A minibinder against a bdelloid NHL repeat protein

The surface covered by this binder was a stretch of beta strands and flanking loops, rich in aromatic and aliphatic side chains, on an NHL repeat containing protein-like protein from Bdelloidea.

Target sequence: MESSFFSFSSLGNTTNKLASPAGLYYDEVNQDLYIANSATSTSTVMKWHIGDLNGTVVAGLAGTYGSTATQLKSPMGITLDKWNNLYVADRSNSRVQLFCSGTSTGITIAGSGASGSSVTSISAPYDVKLDSQLNLYVVDNSGARVSKFRKY

Starting binder, 89 residues: MTFEEFLKMLGEELDADMYLNEDGEIVIRDKDEETQDEFRANPGFRSEEDKEKWLKKYSQDKEAYETLYKLIRLALRIVKEFVKAELKQ

Predicted complex (target, then binder):
Amino acid sequence: MESSFFSFSSLGNTTNKLASPAGLYYDEVNQDLYIANSATSTSTVMKWHIGDLNGTVVAGLAGTYGSTATQLKSPMGITLDKWNNLYVADRSNSRVQLFCSGTSTGITIAGSGASGSSVTSISAPYDVKLDSQLNLYVVDNSGARVSKFRKY
Amino acid sequence: MTFEEFLKMLGEELDADMYLNEDGEIVIRDKDEETQDEFRANPGFRSEEDKEKWLKKYSQDKEAYETLYKLIRLALRIVKEFVKAELKQ
Repeated sequence: MESSFFSFSSLGNTTNKLASPAGLYYDEVNQDLYIANSATSTSTVMKWHIGDLNGTVVAGLAGTYGSTATQLKSPMGITLDKWNNLYVADRSNSRVQLFCSGTSTGITIAGSGASGSSVTSISAPYDVKLDSQLNLYVVDNSGARVSKFRKY
Repeated sequence: MTFEEFLKMLGEELDADMYLNEDGEIVIRDKDEETQDEFRANPGFRSEEDKEKWLKKYSQDKEAYETLYKLIRLALRIVKEFVKAELKQ
């Protein structure tokens, strides 16, 4: 079976399509489900092994939101690379954060706070995808714009 | 069995509404009228052949079907728990 089954996305309830929860990703190899919680009360990405009752926080700080490297604000779509590094569309911070496997401090790889020429082309990232060369594709403004960012 | 028939069958087993929307996403809607939440899965179909391969895998392989069922059941439970926690605030 391929390493990626398909990705989920959640649009929340019918009255607020940007509400929590927002993004889902299934890692078929490890049977781990990742869910982005876009609520401002607790903006996190959590992971459940299939069959578990309780999940673990893998990005963001439980019970809060913010713009620091360890926080998220209304995160949306998520994806992983083959090394289990987590890519998060950090919507209300206008950035894409990379959380390397086993770390809680994110690195801004696109949008606000990113190094180099990747700055400012992202206003409200909704989803993120990777190609086989690890180029990052960011869906912005509900799919109205797709920006490509080289891994380099 | 058609793709839509499969989704309807799986939805009935999960006590959820399941269907394919115009954007090619599988919509899963919780029948709990209080939360009225839905979430979507995008399998990434590039063609009708991709859809038929996906359908064949999950409708004809017992282990694949059970994994899909467990995954969606887990996602439904987690989404409901998050919405209920948010509503308590």

The binder's third strand paired with the backbone of target Ser7 and Ser9, while its third helix lay across target Leu33, Ile35, Trp48 and Ile50. Nothing was measured: the structures were predicted, and every verdict on binding reflects a model's rating of the interface. Each mutant was compared with the parent sequence, meaning the best design at that point.

Asparagine in place of binder Leu74 was disfavored by the calculation. This third-helix leucine had rested against target Leu33, Trp48 and Ile50, and the mutant could not be placed reliably. A polar amide probably suited that greasy patch poorly.

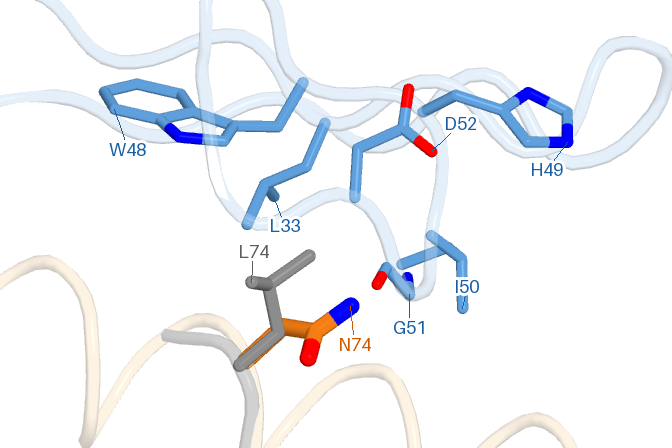
Asparagine (orange) in place of binder Leu74 (gray), with target Leu33, Trp48 and Ile50 in blue. Here and below, any dashes link polar atoms that lie close in one sampled model; some don't hold up in repeat predictions, and the text doesn't count them.

Lysine in place of binder Arg40 was superior by the score and was carried forward. In the third strand, arginine had paired its backbone with target Ser9 and leaned on target Leu11, whereas lysine only grazed target residues 6 to 9. Other packing against target Phe6 and Phe8 also went, so the contacts did not explain the gain.

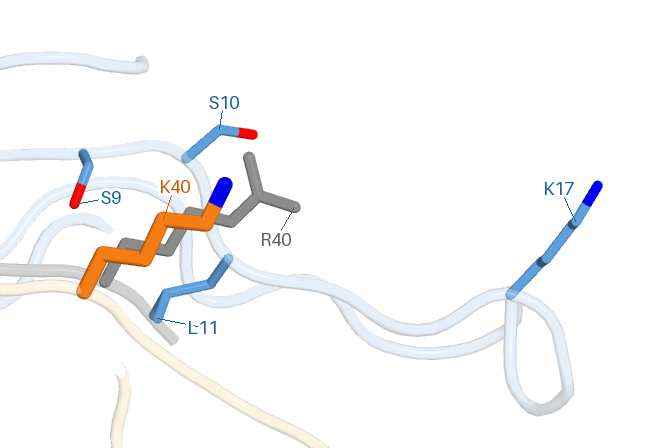
Lysine in place of binder Arg40, with target Ser9, Ser10 and Leu11.

Methionine in place of binder Phe82 left the score about level and was not kept. Both third-helix side chains met target Pro21 and Asn37, but methionine traded target Trp48 for Ile35, apparently an even hydrophobic exchange. The hydrogen bond to target Ser41 passed from binder Glu86 to Gln89.

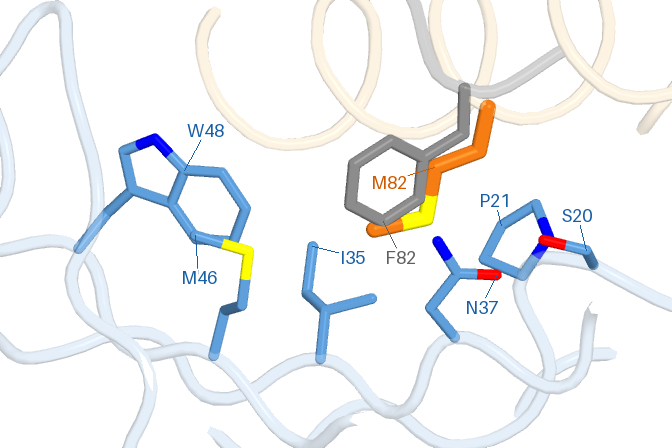
Methionine in place of binder Phe82, with target Pro21, Ile35, Asn37 and Trp48.

Isoleucine in place of binder Arg77 was predicted to destabilize the complex greatly. Arginine had reached from the third helix to hydrogen bond with the backbone of target Asp52 and Leu53. An isoleucine side chain cannot do that, which may be why no dependable binding mode emerged.

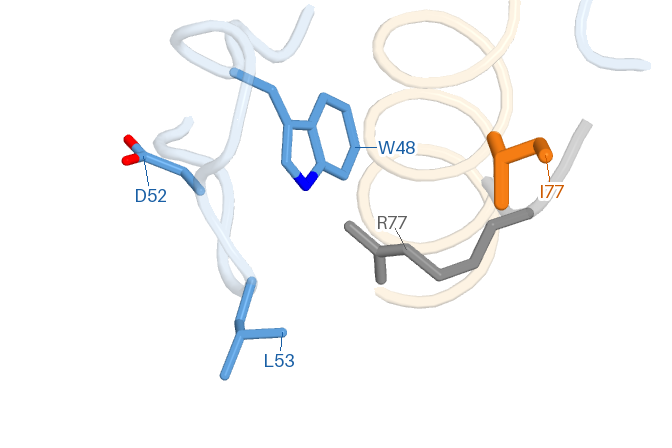
Isoleucine in place of binder Arg77, overlaid on the parent's pose, with target Trp48, Asp52 and Leu53.

With valine in place of binder Ile72, the mutant was inferior by the score. Isoleucine had only brushed target Phe6 from the third helix, and valine made no lasting contact. So small a difference explained little, though the binder's own packing may have suffered.

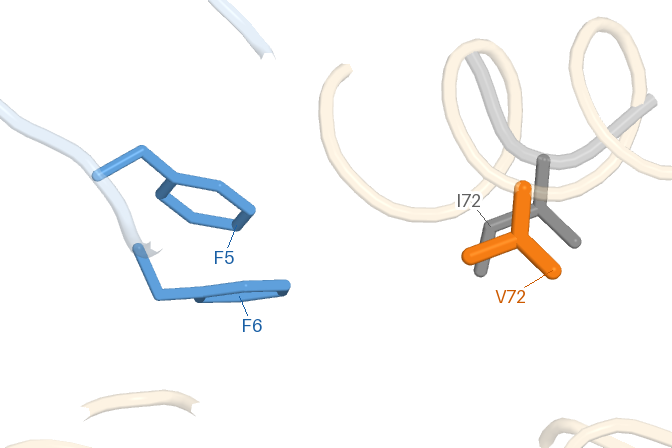
Valine in place of binder Ile72, with target Phe5 and Phe6.

The calculation was indifferent to tyrosine in place of binder Asp37, and the parent sequence stood. The loop aspartate had lain against target Gly12 and hydrogen bonded to its backbone. Tyrosine merely skimmed target Gly12 and Asn13, while binder Ala41 regained target Phe8, perhaps in compensation.

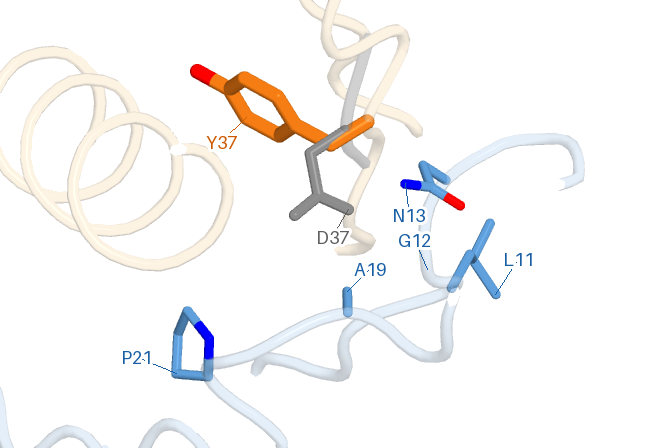
Tyrosine in place of binder Asp37, with target Gly12 and Asn13.

Serine in place of binder Arg77 was strongly disfavored by the calculation. As with isoleucine, the binder's position became uncertain. Serine can donate a hydrogen bond, but was presumably too short to reach the backbone of target Asp52 and Leu53.

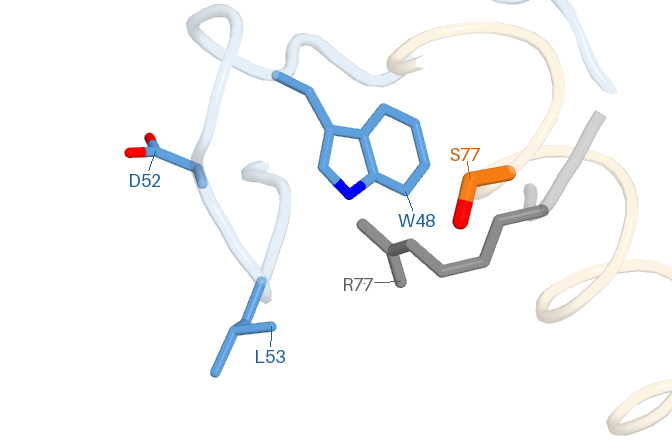
Serine in place of binder Arg77, overlaid on the parent's pose, with target Trp48, Asp52 and Leu53.

Valine in place of binder Asp37 was predicted to stabilize the complex and joined Lys40 in the parent sequence. The hydrogen bond to target Gly12 gave way to a glancing touch, but binder Lys40 now paired its backbone with target Ser9, and binder Ala41 met target Phe8. Valine favors an extended backbone and may have helped seat the adjoining strand.

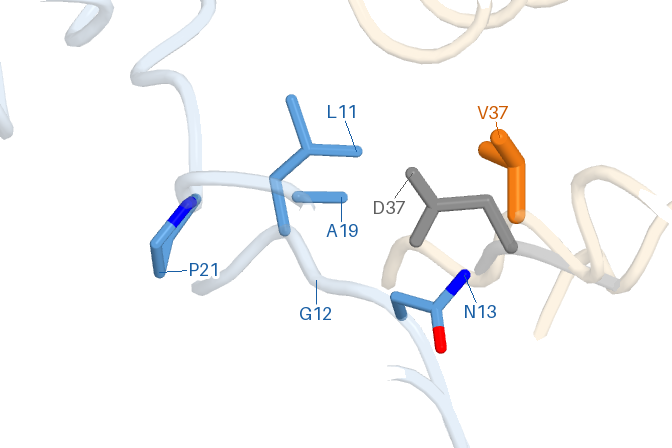
Valine in place of binder Asp37, with target Leu11, Gly12 and Asn13.

Valine in place of binder Leu74 proved far inferior by the score. Of the contacts with target Leu33, Trp48 and Ile50, only a faint one with Leu33 survived, and binder Arg77 lost its hydrogen bond to target Leu53. Hydrophobicity alone seemed insufficient without leucine's reach.

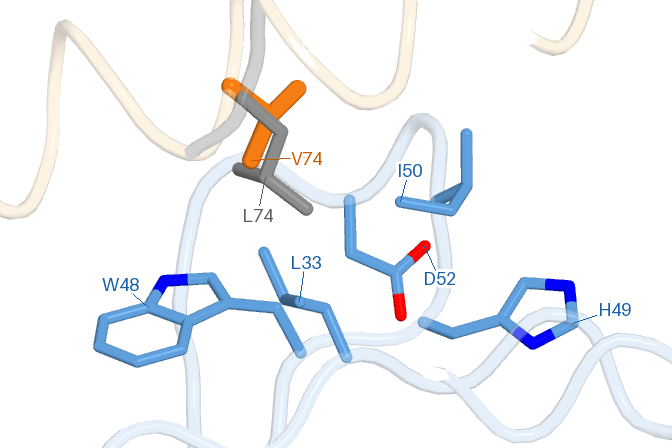
Valine in place of binder Leu74, with target Leu33, Trp48 and Ile50.

A mutant with proline in place of binder Glu33, leucine in place of Val79 and glutamine in place of Phe82 was strongly favored by the calculation and became the parent sequence. Loop position 33 had no persistent target contact before or after. In the third helix, leucine settled against target Leu24, which valine had scarcely reached, while glutamine kept target Asn37 but gave up Ile35 and Trp48. Binder Glu86 gained hydrogen bonds to the backbone and side chain of target Ser20. The helix end may have fitted more snugly, but no single substitution could be credited.

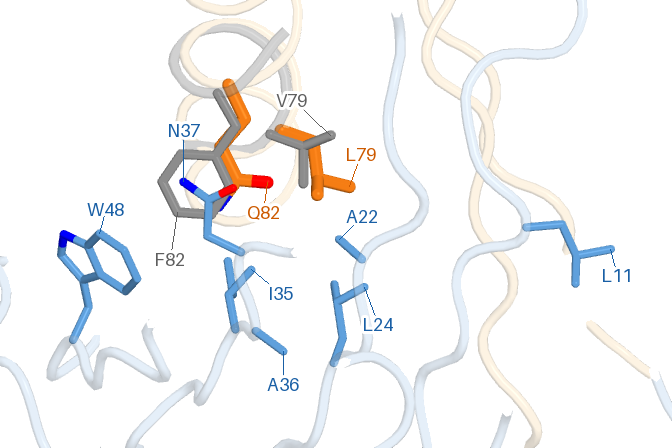
Glutamine in place of binder Phe82 and leucine in place of Val79, with target Leu24, Ile35, Asn37 and Trp48.

Together, leucine in place of binder Ala41, isoleucine in place of Ala75 and valine in place of Leu87 were predicted to destabilize the complex greatly. Strand position 41 moved from target Phe8 to Phe6, helix position 75 pressed more closely on target Leu24 and Leu33, and position 87 left target Leu18. Binder Lys57 lost its salt bridge to target Glu28, and binder Leu79 and Glu86 came off target Leu24 and Ala19, respectively. Added bulk may have wedged the surfaces apart.

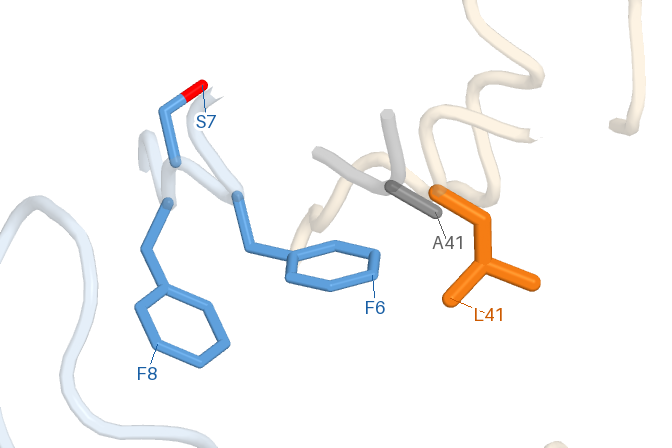
Leucine in place of binder Ala41, with target Phe6, Ser7 and Phe8.

Leucine in place of binder Trp54, phenylalanine in place of Ala75 and valine in place of Leu79 gave a mutant far inferior by the score. Second-helix position 54 and the binder's amino-terminal segment picked up target Phe5, the new ring met target Leu24 and Ile35, and position 79 switched from target Leu24 to Pro21. However, binder Leu71 lost target Phe8, binder Gln82 lost target Asn37, and binder Glu86 lost the backbone of target Ser20. The new contacts apparently could not repay those losses.

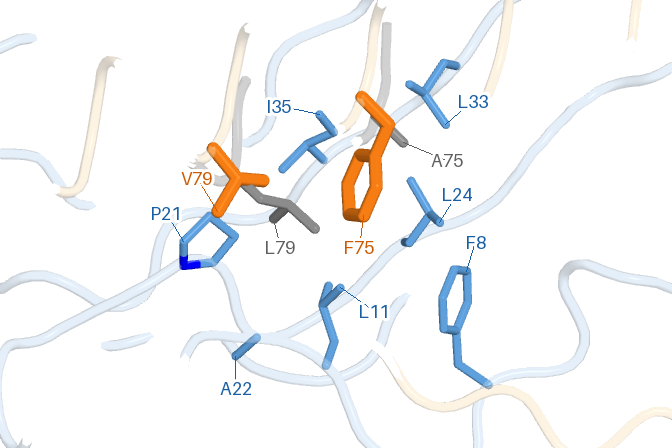
Phenylalanine in place of binder Ala75 and valine in place of Leu79, with target Pro21, Leu24 and Ile35.

The combination of glycine in place of binder Gln36, arginine in place of Lys40 and lysine in place of Ala41 was heavily disfavored by the calculation. Glycine gave up the loop's hydrogen bond and packing with target Thr15, position 40 remained marginal, and position 41 again moved from target Phe8 to Phe6. The binder shifted, and its Glu86 lost target Ala19 and Ser20. Crowding at position 41 was a plausible cause, but was never isolated.

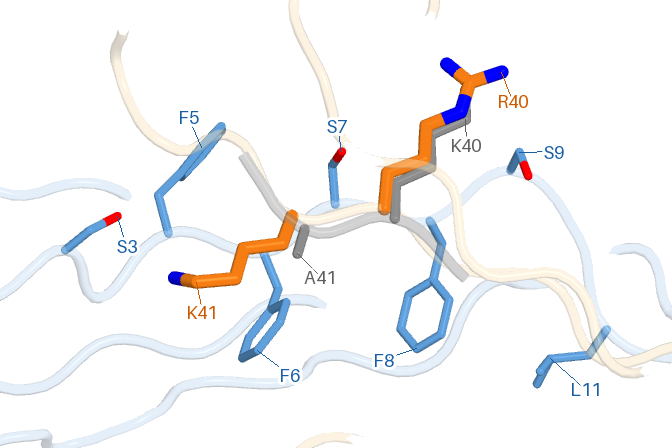
Arginine in place of binder Lys40 and lysine in place of Ala41, with target Phe6, Ser7 and Phe8.

Asparagine in place of binder Ala75 was predicted to destabilize the complex severely. Alanine had sat lightly against target Leu24 and Leu33, and the mutant yielded no trustworthy arrangement. The amide was probably too polar, too large or both for that spot.

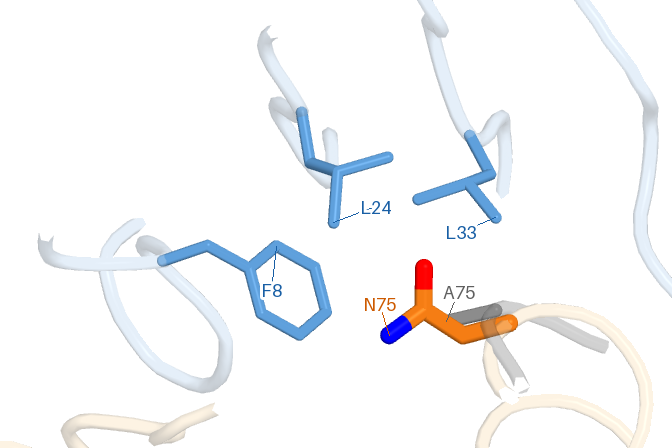
Asparagine in place of binder Ala75, with target Phe8, Leu24 and Leu33.

Threonine in place of binder Leu87 scored much like the parent sequence, which was retained. Contact with target Leu18 disappeared, suggesting that this packing at the helix end contributed little.

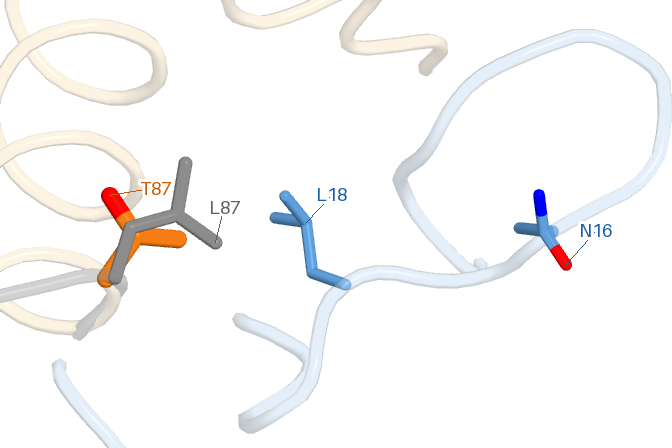
Threonine in place of binder Leu87, with target Asn16 and Leu18.

Serine in place of binder Val83 came out inferior by the score. Valine had covered target Ala19 from the third helix, whereas the smaller, polar serine found no regular partner. That modest hydrophobic contact seemed to matter.

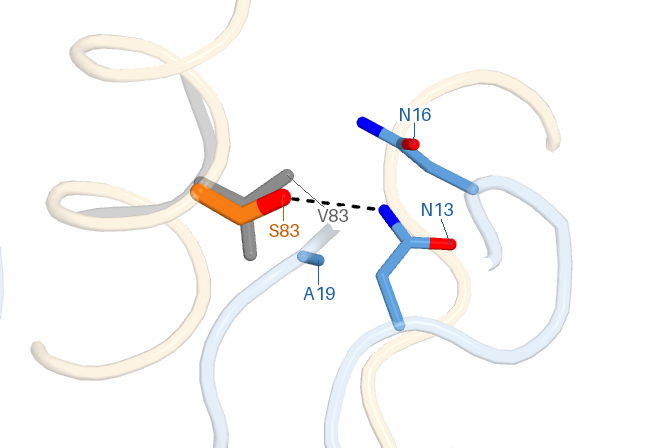
Serine in place of binder Val83, with target Asn13, Asn16 and Ala19.

Tyrosine in place of binder Phe45 was neutral in the calculation and was not adopted. Neither ring engaged the target consistently from this loop, so the added hydroxyl presumably had little to act on.

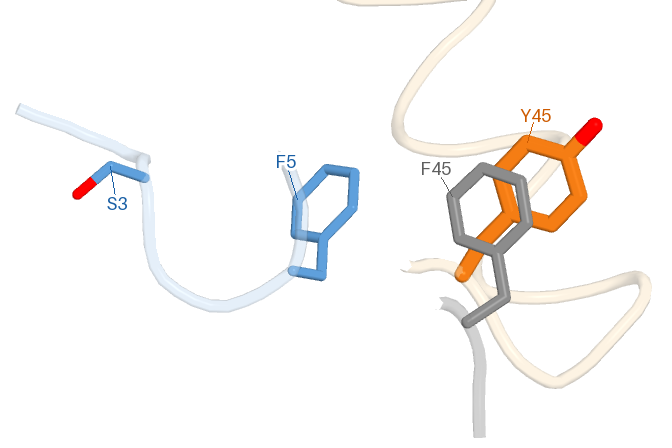
Tyrosine in place of binder Phe45, with target Ser3 and Phe5.

Methionine in place of binder Gln82 left the predicted stability essentially unchanged, and glutamine stayed. Methionine kept the contact with target Asn37 and added target Ile35, so extra hydrophobic packing here appeared to bring little.

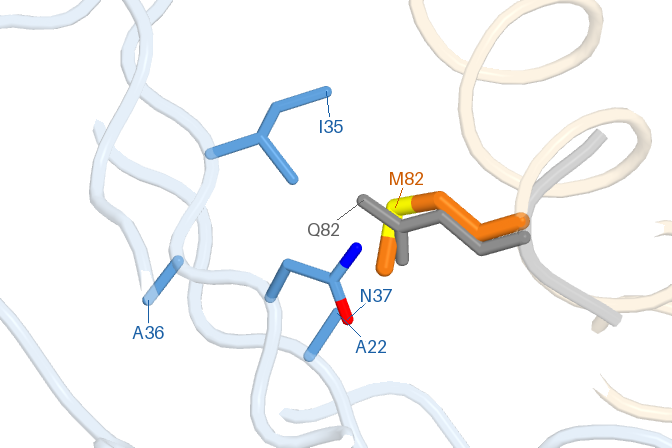
Methionine in place of binder Gln82, with target Ile35 and Asn37.

The best design overall carried the substituted residues Pro33, Val37, Lys40, Leu79 and Gln82. It was far superior to the start by the score, and its interface was predicted with confidence.

Final binder sequence: MTFEEFLKMLGEELDADMYLNEDGEIVIRDKDPETQVEFKANPGFRSEEDKEKWLKKYSQDKEAYETLYKLIRLALRILKEQVKAELKQ

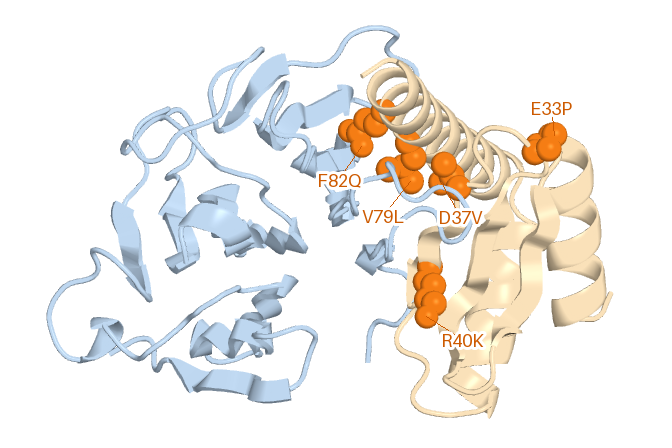
The whole final complex, with the target pale blue, the binder pale orange and side chains that differ from the start as orange spheres.

The predictions favored a binder whose third helix laid a hydrophobic face, including Leu71, Leu74 and Ile78, across the target's strands. They preferred leucine at binder position 74 for target Leu33, Trp48 and Ile50, arginine at 77 for the backbone of target Asp52 and Leu53, valine at 83 for target Ala19, and isoleucine over valine at 72. Binder Leu79 on target Leu24 and binder Glu86 on target Ser20 belonged to the favored arrangement, though neither was tested alone. Alongside, binder Asn42 paired with target Ser7 and binder Phe39 and Ala41 covered target Phe8, with valine preferred at binder position 37 and lysine at 40.

Binder positions 45, 82 and 87 tolerated the single substitutions tried. The predictions argued against shorter or polar side chains at 74 and 83, losing the long hydrogen bond donor at 77, and asparagine at 75. Judging only from combined mutants, bulky replacements for binder Ala41 and Ala75 were also best avoided.